The binder covers a largely nonpolar surface on a peptidase S26 domain-containing protein from Acidithiobacillus thiooxidans. Strands and a neighbouring helix present aromatic and aliphatic side chains, while the adjoining loops mix in charged groups and exposed backbone.

Target sequence: MRKLTWRGSALLIGGLALGGIGLAHLPFRPIFNITPSEPYGLYDVTLFHQAAPPKLQLGEMVLFHYIAPQWAIGRYDPTGSQFLKRVGAVPGEFLFTRKLQQWVCPADTFGKACRVLGRMMLRDPKGRPMHWPVWNGYRIPPGQYYMQSTLVPISYDSRYYGLISNYQLIGHLHPLLTFGH

The starting design is a 63-residue minibinder with three helices: MSKELEEAYALMMLRFVEFITALRTSDDPEEIDRKEKEFEDAFLNLVEVFKKENEGNPWLLYS

Structure prediction before any mutation:
């Protein structure tokens, strides 16, 4: 039996560990979130159909496969790990990097209509240098998304590892019961 | 997975099954509320055990 590793344990899939009576016919696919980037608790996952790629909306909670950028290989979760984040920016919007922050704008001009996506830390919690994509009016292509957490300010998300493509997407997450911590 | 984490996960799963069973079979809202709180307590205990065992990789706490 494979050991539960810290790399894969941030999202515990309840369907594999469901023992006991009466769970065989659940009307949902339970996922348990035990990390602080989203509220702790029980979620339902609706899997994406590969033949009909999704059109995700702002704020939508999504499960996806992480791909480590070259500078992060060996530092954090391995490529293929499942991450849970919210959609922060969608195709057709424009990305900017300004003042140690990632921004999204409705047009290719930085200005008053832009909103902050997240601030970068220069170093990770172990003091190692962080790296990030630098954007200057980059239009998000079809089928790519900026993923973020707004719950914690030091989230490891698209501010560092860049856009998430359709082929990485696993499904929508919907909260069923969360505990507010 | 450590023994402590396995035990915390198993307890959380037991409380989840009990809560779902109460939701499906009980007519007593107080029993359902009690099972829900027991599930919450076991869940948050699992979170604390996970945090303790992963202090050496703090990005897991922010993923």
């Amino acid at each position: 039996m494979r050991k539960l590793t810290w790399r894969g344990s941030a999202l515990l899939i309840g369907g594999l560990a469901l023992g006991g009576i009466g769970l065989a016919h659940l009307p949902f696919r339970p996922i348990f979130n035990i990390t602080p980037s989203e509220p702790y608790g029980l979620y339902d996952v609706t899997l994406f159909h590969q033949a009909a790629p999704p059109k995700l909306q702002l704020g939508e909670m999504v499960l996806f496969h992480y791909i480590a950028p070259q500078w992060a290989i060996g530092r954090y979760d391995p490529t293929g790990s499942q991450f849970l984040k919210r959609v922060g920016a969608v195709p057709g919007e424009f990305l900017f990097t300004r003042k140690l922050q990632q921004w999204v704008c409705p047009a290719d001009t930085f200005g008053k209509a832009c909103r902050v996506l997240g601030r970068m830390m220069l170093r990770d919690p172990k003091g190692r240098p962080m790296h990030w994509p630098v954007w200057n009016g980059y239009r998000i292509p079809p089928g790519q998304y900026y993923m973020q957490s707004t719950l914690v300010p030091i989230s490891y998300d698209s501010r560092y590892y860049g856009l998430i493509s359709n082929y990485q997407l696993i499904g929508h997450l919907h909260p069923l019961l969360t505990f507010g911590h | 997975m450590s023994k402590e984490l396995e035990e915390a996960y198993a307890l959380m799963m037991l409380r989840f099954v009990e809560f779902i069973t109460a939701l499906r079979t009980s007519d007593d809202p107080e029993e359902i509320d009690r099972k829900e709180k027991e599930f919450e307590d076991a869940f948050l205990n699992l979170v604390e055990v996970f945090k303790k065992e992963n202090e050496g990789n703090p990005w897991l706490l922010y993923s």

All structures and binding effects here are computed from modelled interfaces, and none is measured. Each round edits the parent sequence, meaning the best design so far.

## Round 1

Q: Is the F19A, W59Y variant predicted to bind the target worse than the parent sequence?

A: Yes, it is worse, and both edits are dropped. Binder W59, in helix 3, nestles among target Y76, M121, P125, M130, I154 and Y156, whereas tyrosine finds no lasting partner. In helix 1, A19 gives up the contact F19 makes with target L177. The binder shifts, and helix 1 picks up target W6 and R7. Either loss could explain the decline.

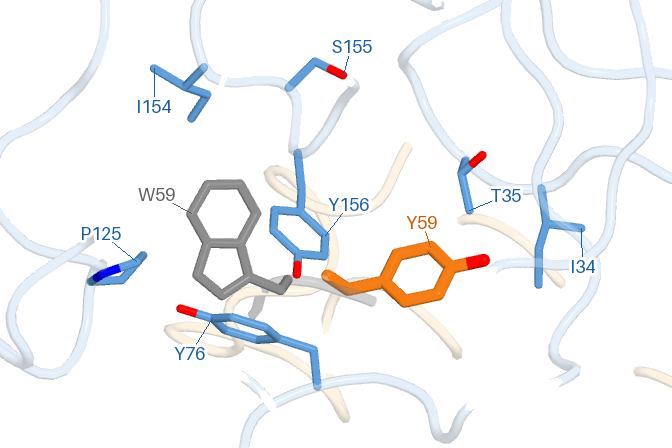
Binder edit W59Y near target Y76, P125, I154 and Y156, with the old side chain gray, the new one orange and target residues blue. Throughout, dashed lines are the polar contacts of just the one model drawn; the description keeps to bonds found in a majority of the models.

## Round 2

Q: Do F16A and Y62F confer improved recognition of the target in the model?

A: No, predicted recognition worsens greatly. In the parent sequence, F16 reaches from helix 1 to target F28, P30, F32 and L42, and Y62 rests on target V152 and I154. The variant has no reliable placement. Removing a whole ring probably costs more than removing a hydroxyl, but the edits are not tested separately.

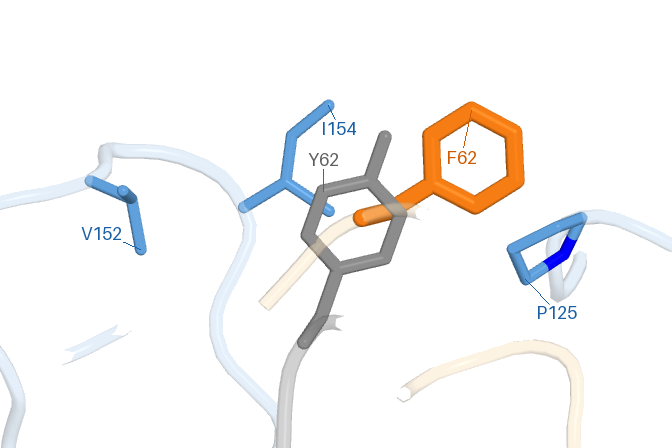
Y62F beside target P125, V152 and I154.

## Round 3

Q: Does the R24M, L46P variant gain or lose predicted affinity?

A: It loses a great deal, and no convincing complex forms. Binder R24 only grazes target H25 and L26, while L46 lies against target I34. Proline lacks the backbone NH that a helix needs, so distortion of helix 2 is a plausible cause.

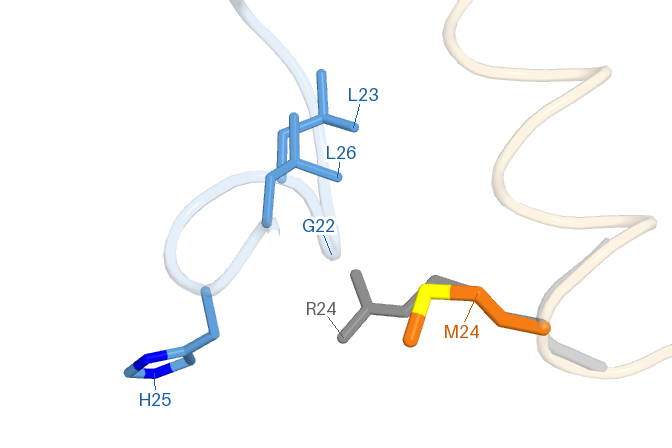
R24M near target G22, L23, H25 and L26, with the variant overlaid on the parent's pose.

## Round 4

Q: Is the L5S, M13K, R24A variant expected to bind worse than the parent sequence?

A: Yes, far worse, and its position on the target becomes uncertain. All three edits lie in helix 1, where L5 and R24 contribute little direct contact. M13, however, touches target A17, L18 and F32. A lysine charge against that oily patch is the likeliest problem.

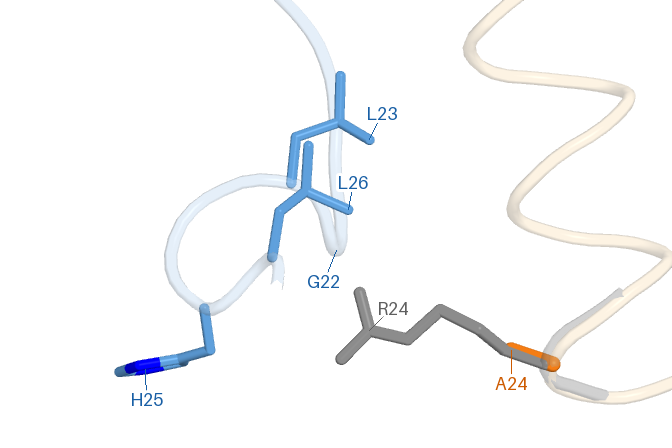
R24A near target G22, L23, H25 and L26, with the variant superimposed on the parent's pose.

## Round 5

Q: Do E36V and L60N improve predicted recognition?

A: Yes, recognition improves, and both edits enter the parent sequence. In helix 2, V36 meets target L177 as glutamate does, but without bringing a charge to a nonpolar neighbour. In helix 3, L60 brushes target T35 and D77, and N60 brushes Y76 and D77, where a polar amide may fit better. The contacts change too little to show which edit matters.

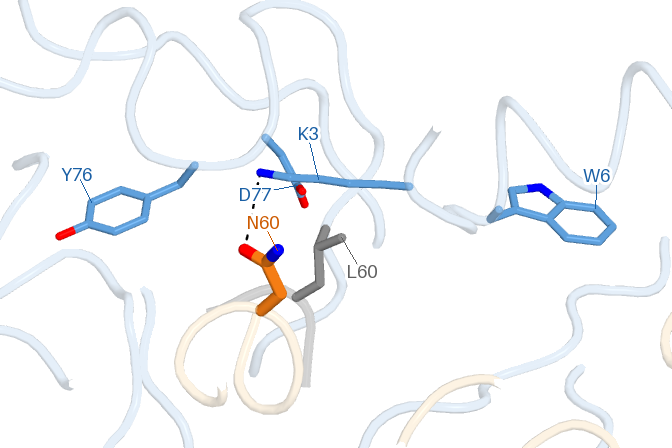
L60N with target K3, W6, Y76 and D77.

## Round 6

Q: With L5Q, R24Q and L46I, does modelled affinity rise or fall?

A: It falls, so the parent sequence stands. Binder position 5 has no regular partner either way, and Q24 loses arginine's light touch on target H25, L26 and P27. I46 only skims target I34, perhaps because isoleucine branches closer to the backbone than leucine. A new contact between binder W59 and target I154 does not compensate.

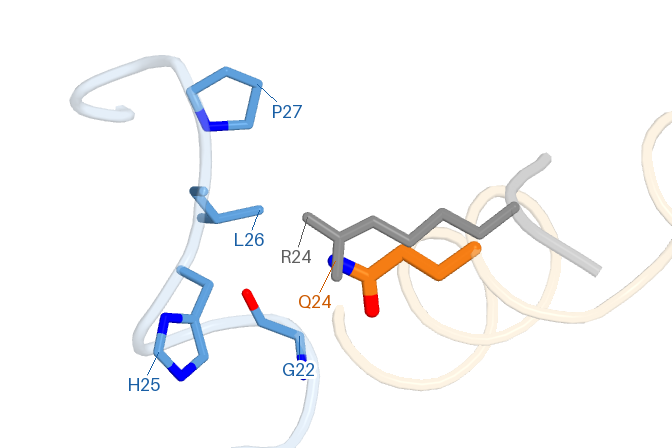
R24Q beside target G22, H25, L26 and P27.

## Round 7

Q: Is the I20N, S63D variant a worse predicted binder than the parent sequence?

A: Yes, much worse. Binder I20, in helix 1, leans on target F28, which polar N20 hardly reaches. The terminal S63 sits against target F83, but D63 disengages, possibly repelled by nearby target D77. Binder L44, N57 and Y62 lose contacts too, so the damage extends beyond the edited sites.

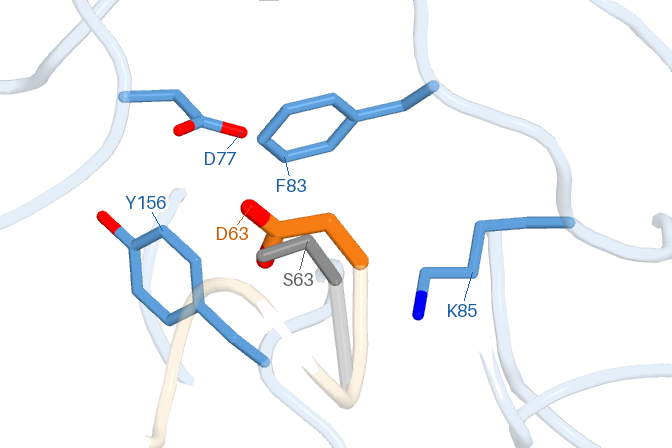
S63D near target D77, F83, K85 and Y156.

## Round 8

Q: Do F50R and W59M confer better recognition in the model?

A: No; predicted recognition is about the same, and neither edit is kept. Binder R50, in helix 2, still lies on target I34, presumably through its hydrocarbon stem. Flexible M59 retains most of tryptophan's partners, though not target Y160. The binder shifts and forms hydrogen bonds from N57 to target R128 and from N60 to the backbone of target D77, while its L44 leaves target F179. These changes may cancel out.

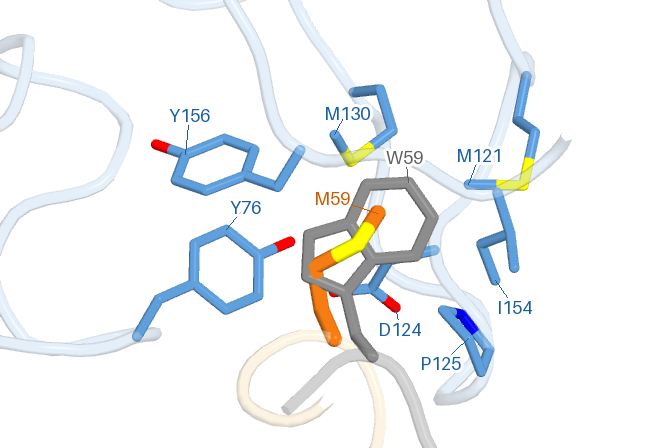
W59M among target Y76, M121, D124, P125, M130, I154 and Y156.

## Round 9

Q: Does the E40K, W59M variant gain or lose predicted affinity?

A: Neither; affinity is roughly conserved, and the parent sequence stays. Binder position 40, in helix 2, contacts target F179 with either charge, suggesting that the side chain's carbon stem is what counts. M59 loses target M130 and Y160, while binder N57 and N60 gain the same hydrogen bonds as in round 8.

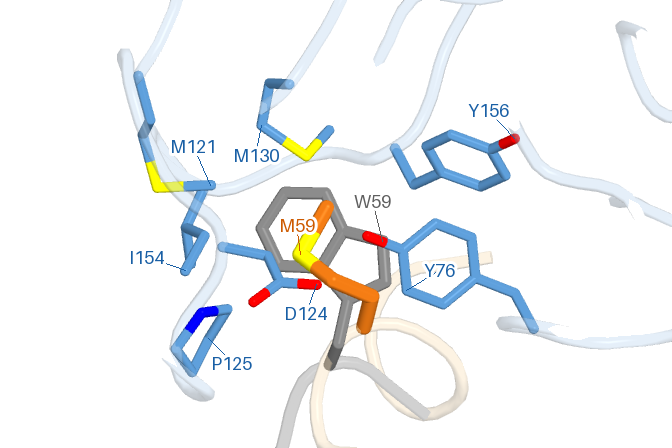
W59M with target Y76, M121, P125 and Y156 among the surrounding residues.

## Round 10

Q: Is the F43H, L61P variant worse at binding in the model?

A: Yes, it is far worse, with no dependable docking arrangement. Binder F43 extends from helix 2 to target F32, N33, I34, Y40, G41 and F179, a mostly nonpolar setting that may suit histidine poorly. Binder L61 only glances off target T35 and P36, but proline could disturb helix 3.

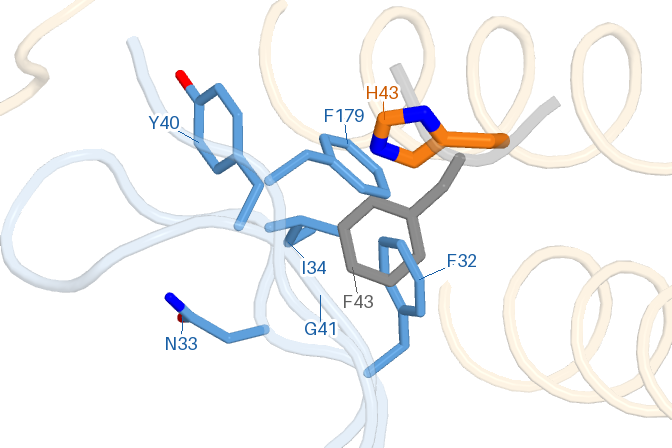
F43H among target F32, N33, I34, Y40, G41 and F179.

## Round 11

Q: Do E40K, F43V and W59M improve predicted recognition?

A: Yes, recognition improves, and all three are carried forward. Round 9 has the same edits except F43V, so valine makes the difference in this background. Surprisingly, V43 keeps only target F179 from phenylalanine's many partners. Its neighbours adjust: binder F16 reaches target L23, F39 reaches L42, and L44 moves from F179 to Y40. The smaller side chain may let the helices settle more comfortably. K40 stays on target F179, and M59 keeps all of tryptophan's partners but Y160.

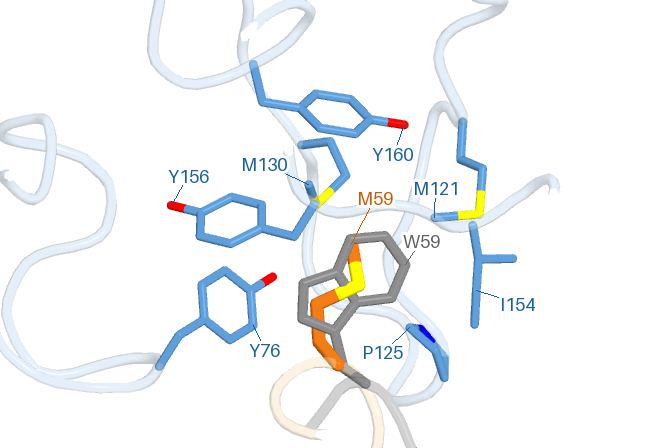
W59M amid target Y76, M121, P125, M130, I154, Y156 and Y160.

## Round 12

Q: Is affinity predicted to be gained or lost with F39S and F50L?

A: It is lost by a wide margin, and the model cannot place the binder with confidence. Binder F39, in helix 2, spans target F32, L42, L177 and F179, a hydrophobic patch that small, polar serine could hardly cover. F50L, facing target I34, seems the milder edit, since even arginine is tolerated there in round 8.

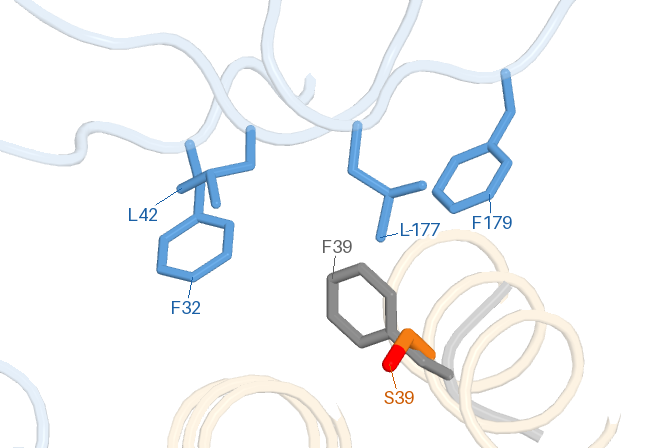
F39S facing target F32, L42, L177 and F179.

## Round 13

Q: Is the F50Y, N60A, L61P variant expected to bind worse than the parent sequence?

A: Yes, it is worse. Binder Y50 keeps target I34 and adds W6, but A60 cannot make the hydrogen bond that N60 now forms with the backbone of target D77. P61 merely grazes target T35. Nearby, binder N57 loses its bonds to target R75 and R128, and Y62 leaves target P36. Loosening around helix 3 probably outweighs the gains, which include a bond from binder R24 to target H25.

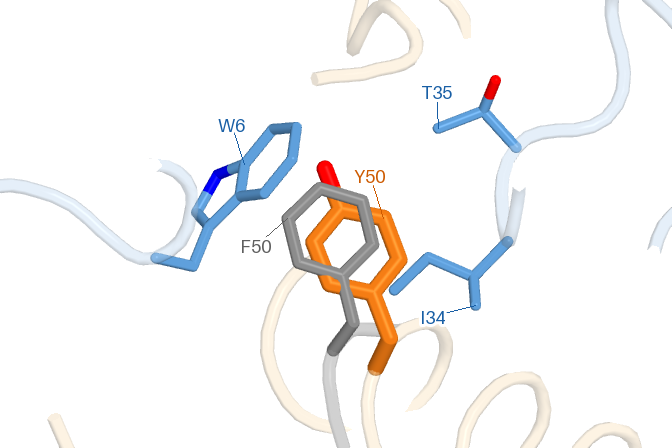
F50Y near target W6, I34 and T35.

## Round 14

Q: Do V43F, M59W and N60A confer improved recognition in the model?

A: No, predicted recognition worsens. The restored binder rings, F43 and W59, make broad contacts again, yet A60 lets go of target Y76 and D77. Binder F39 loses target L42, L44 loses Y40, and N57 loses the backbone of R75. Both variants containing A60 fare worse, which hints that the amide matters, although neither isolates it.

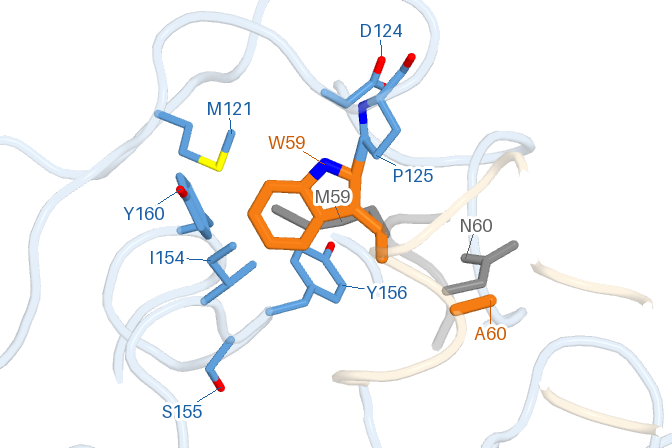
M59W and N60A, with target M121, P125, I154, Y156 and Y160 among the residues drawn.

## Round 15

Q: Does the M12V, N57P variant gain or lose modelled affinity?

A: It loses heavily, and no trustworthy binding mode emerges. Binder M12 stretches from helix 1 to target F32, which valine may be too short to reach. N57, in the loop before helix 3, hydrogen-bonds to target R128 and the backbone of R75. Proline has no amide side chain for those bonds and also constrains the loop.

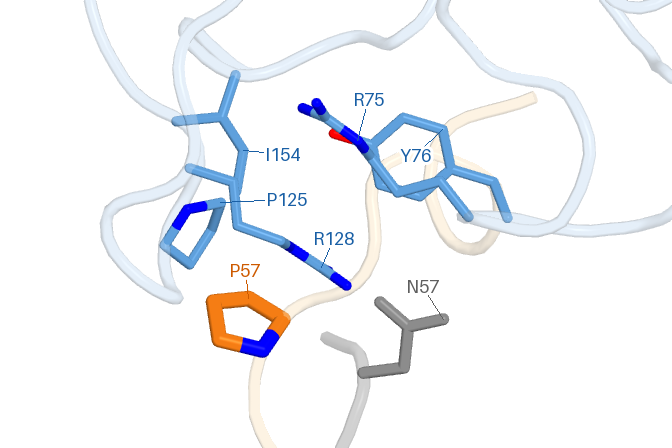
N57P near target R75, Y76, P125, R128 and I154, with the variant overlaid on the parent's pose.

## Round 16

Q: Is the L5F, F50R variant predicted to bind worse than the parent sequence?

A: No, it is better, and both edits are kept. Binder F5 reaches target I34, whereas L5 has no consistent partner. R50 preserves phenylalanine's contact with that same residue and adds a hydrogen bond to its backbone. Binder L61 also gains a backbone hydrogen bond to target T35. The two edits may cooperate around I34, but their shares are unknown.

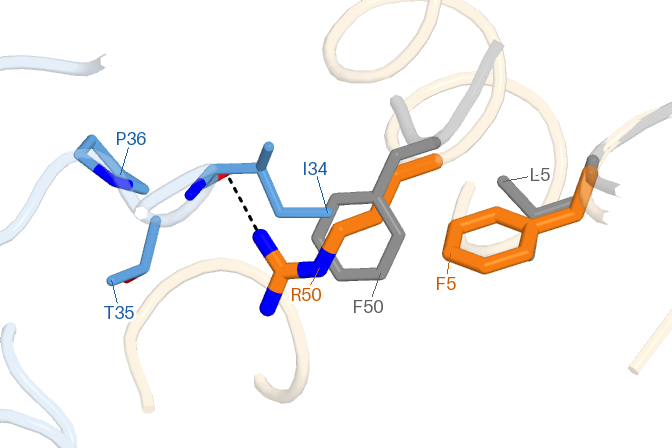
F50R and L5F beside target I34, T35 and P36.

## The resulting design

The best design overall carries L5F, E36V, E40K, F43V, F50R, W59M and L60N. It is predicted to bind far better than the start, with a confidently modelled interface.

Final sequence: MSKEFEEAYALMMLRFVEFITALRTSDDPEEIDRKVKEFKDAVLNLVEVRKKENEGNPMNLYS

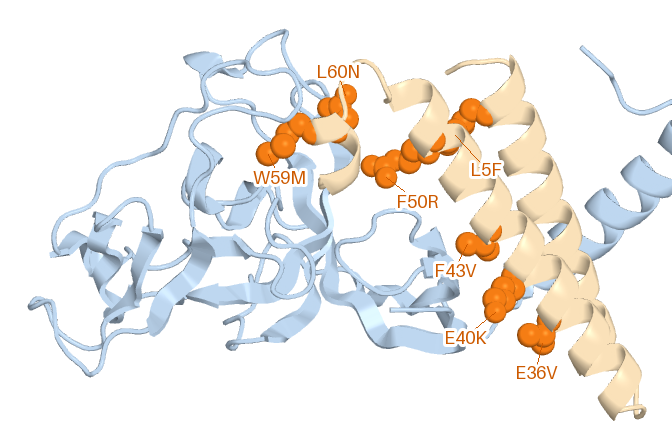
The whole final complex, with the target pale blue, the binder pale orange and side chains that differ from the start as orange spheres.

What does this target want from a binder? The predictions favor a hydrophobic core, with binder F16 and F39 over target F32 and L42, supported by M12, M13 and nonpolar side chains at 19 and 36. Bigger is not always better, as valine is preferred at 43 alongside K40 and M59. Around target I34, they favor binder F5, L46 and V47, plus R50 to reach the backbone.

At the target's loops, they favor methionine or tryptophan at binder position 59, asparagines at 57 and 60 for hydrogen bonding, and retaining Y62 and S63.

Since edits come in groups, the cautions are inferences. The predictions argue against shrinking binder 16, 19 or 39, placing polar or charged groups at 13, 20 or 43, ending the chain with aspartate, and introducing proline at 46, 57 or 61.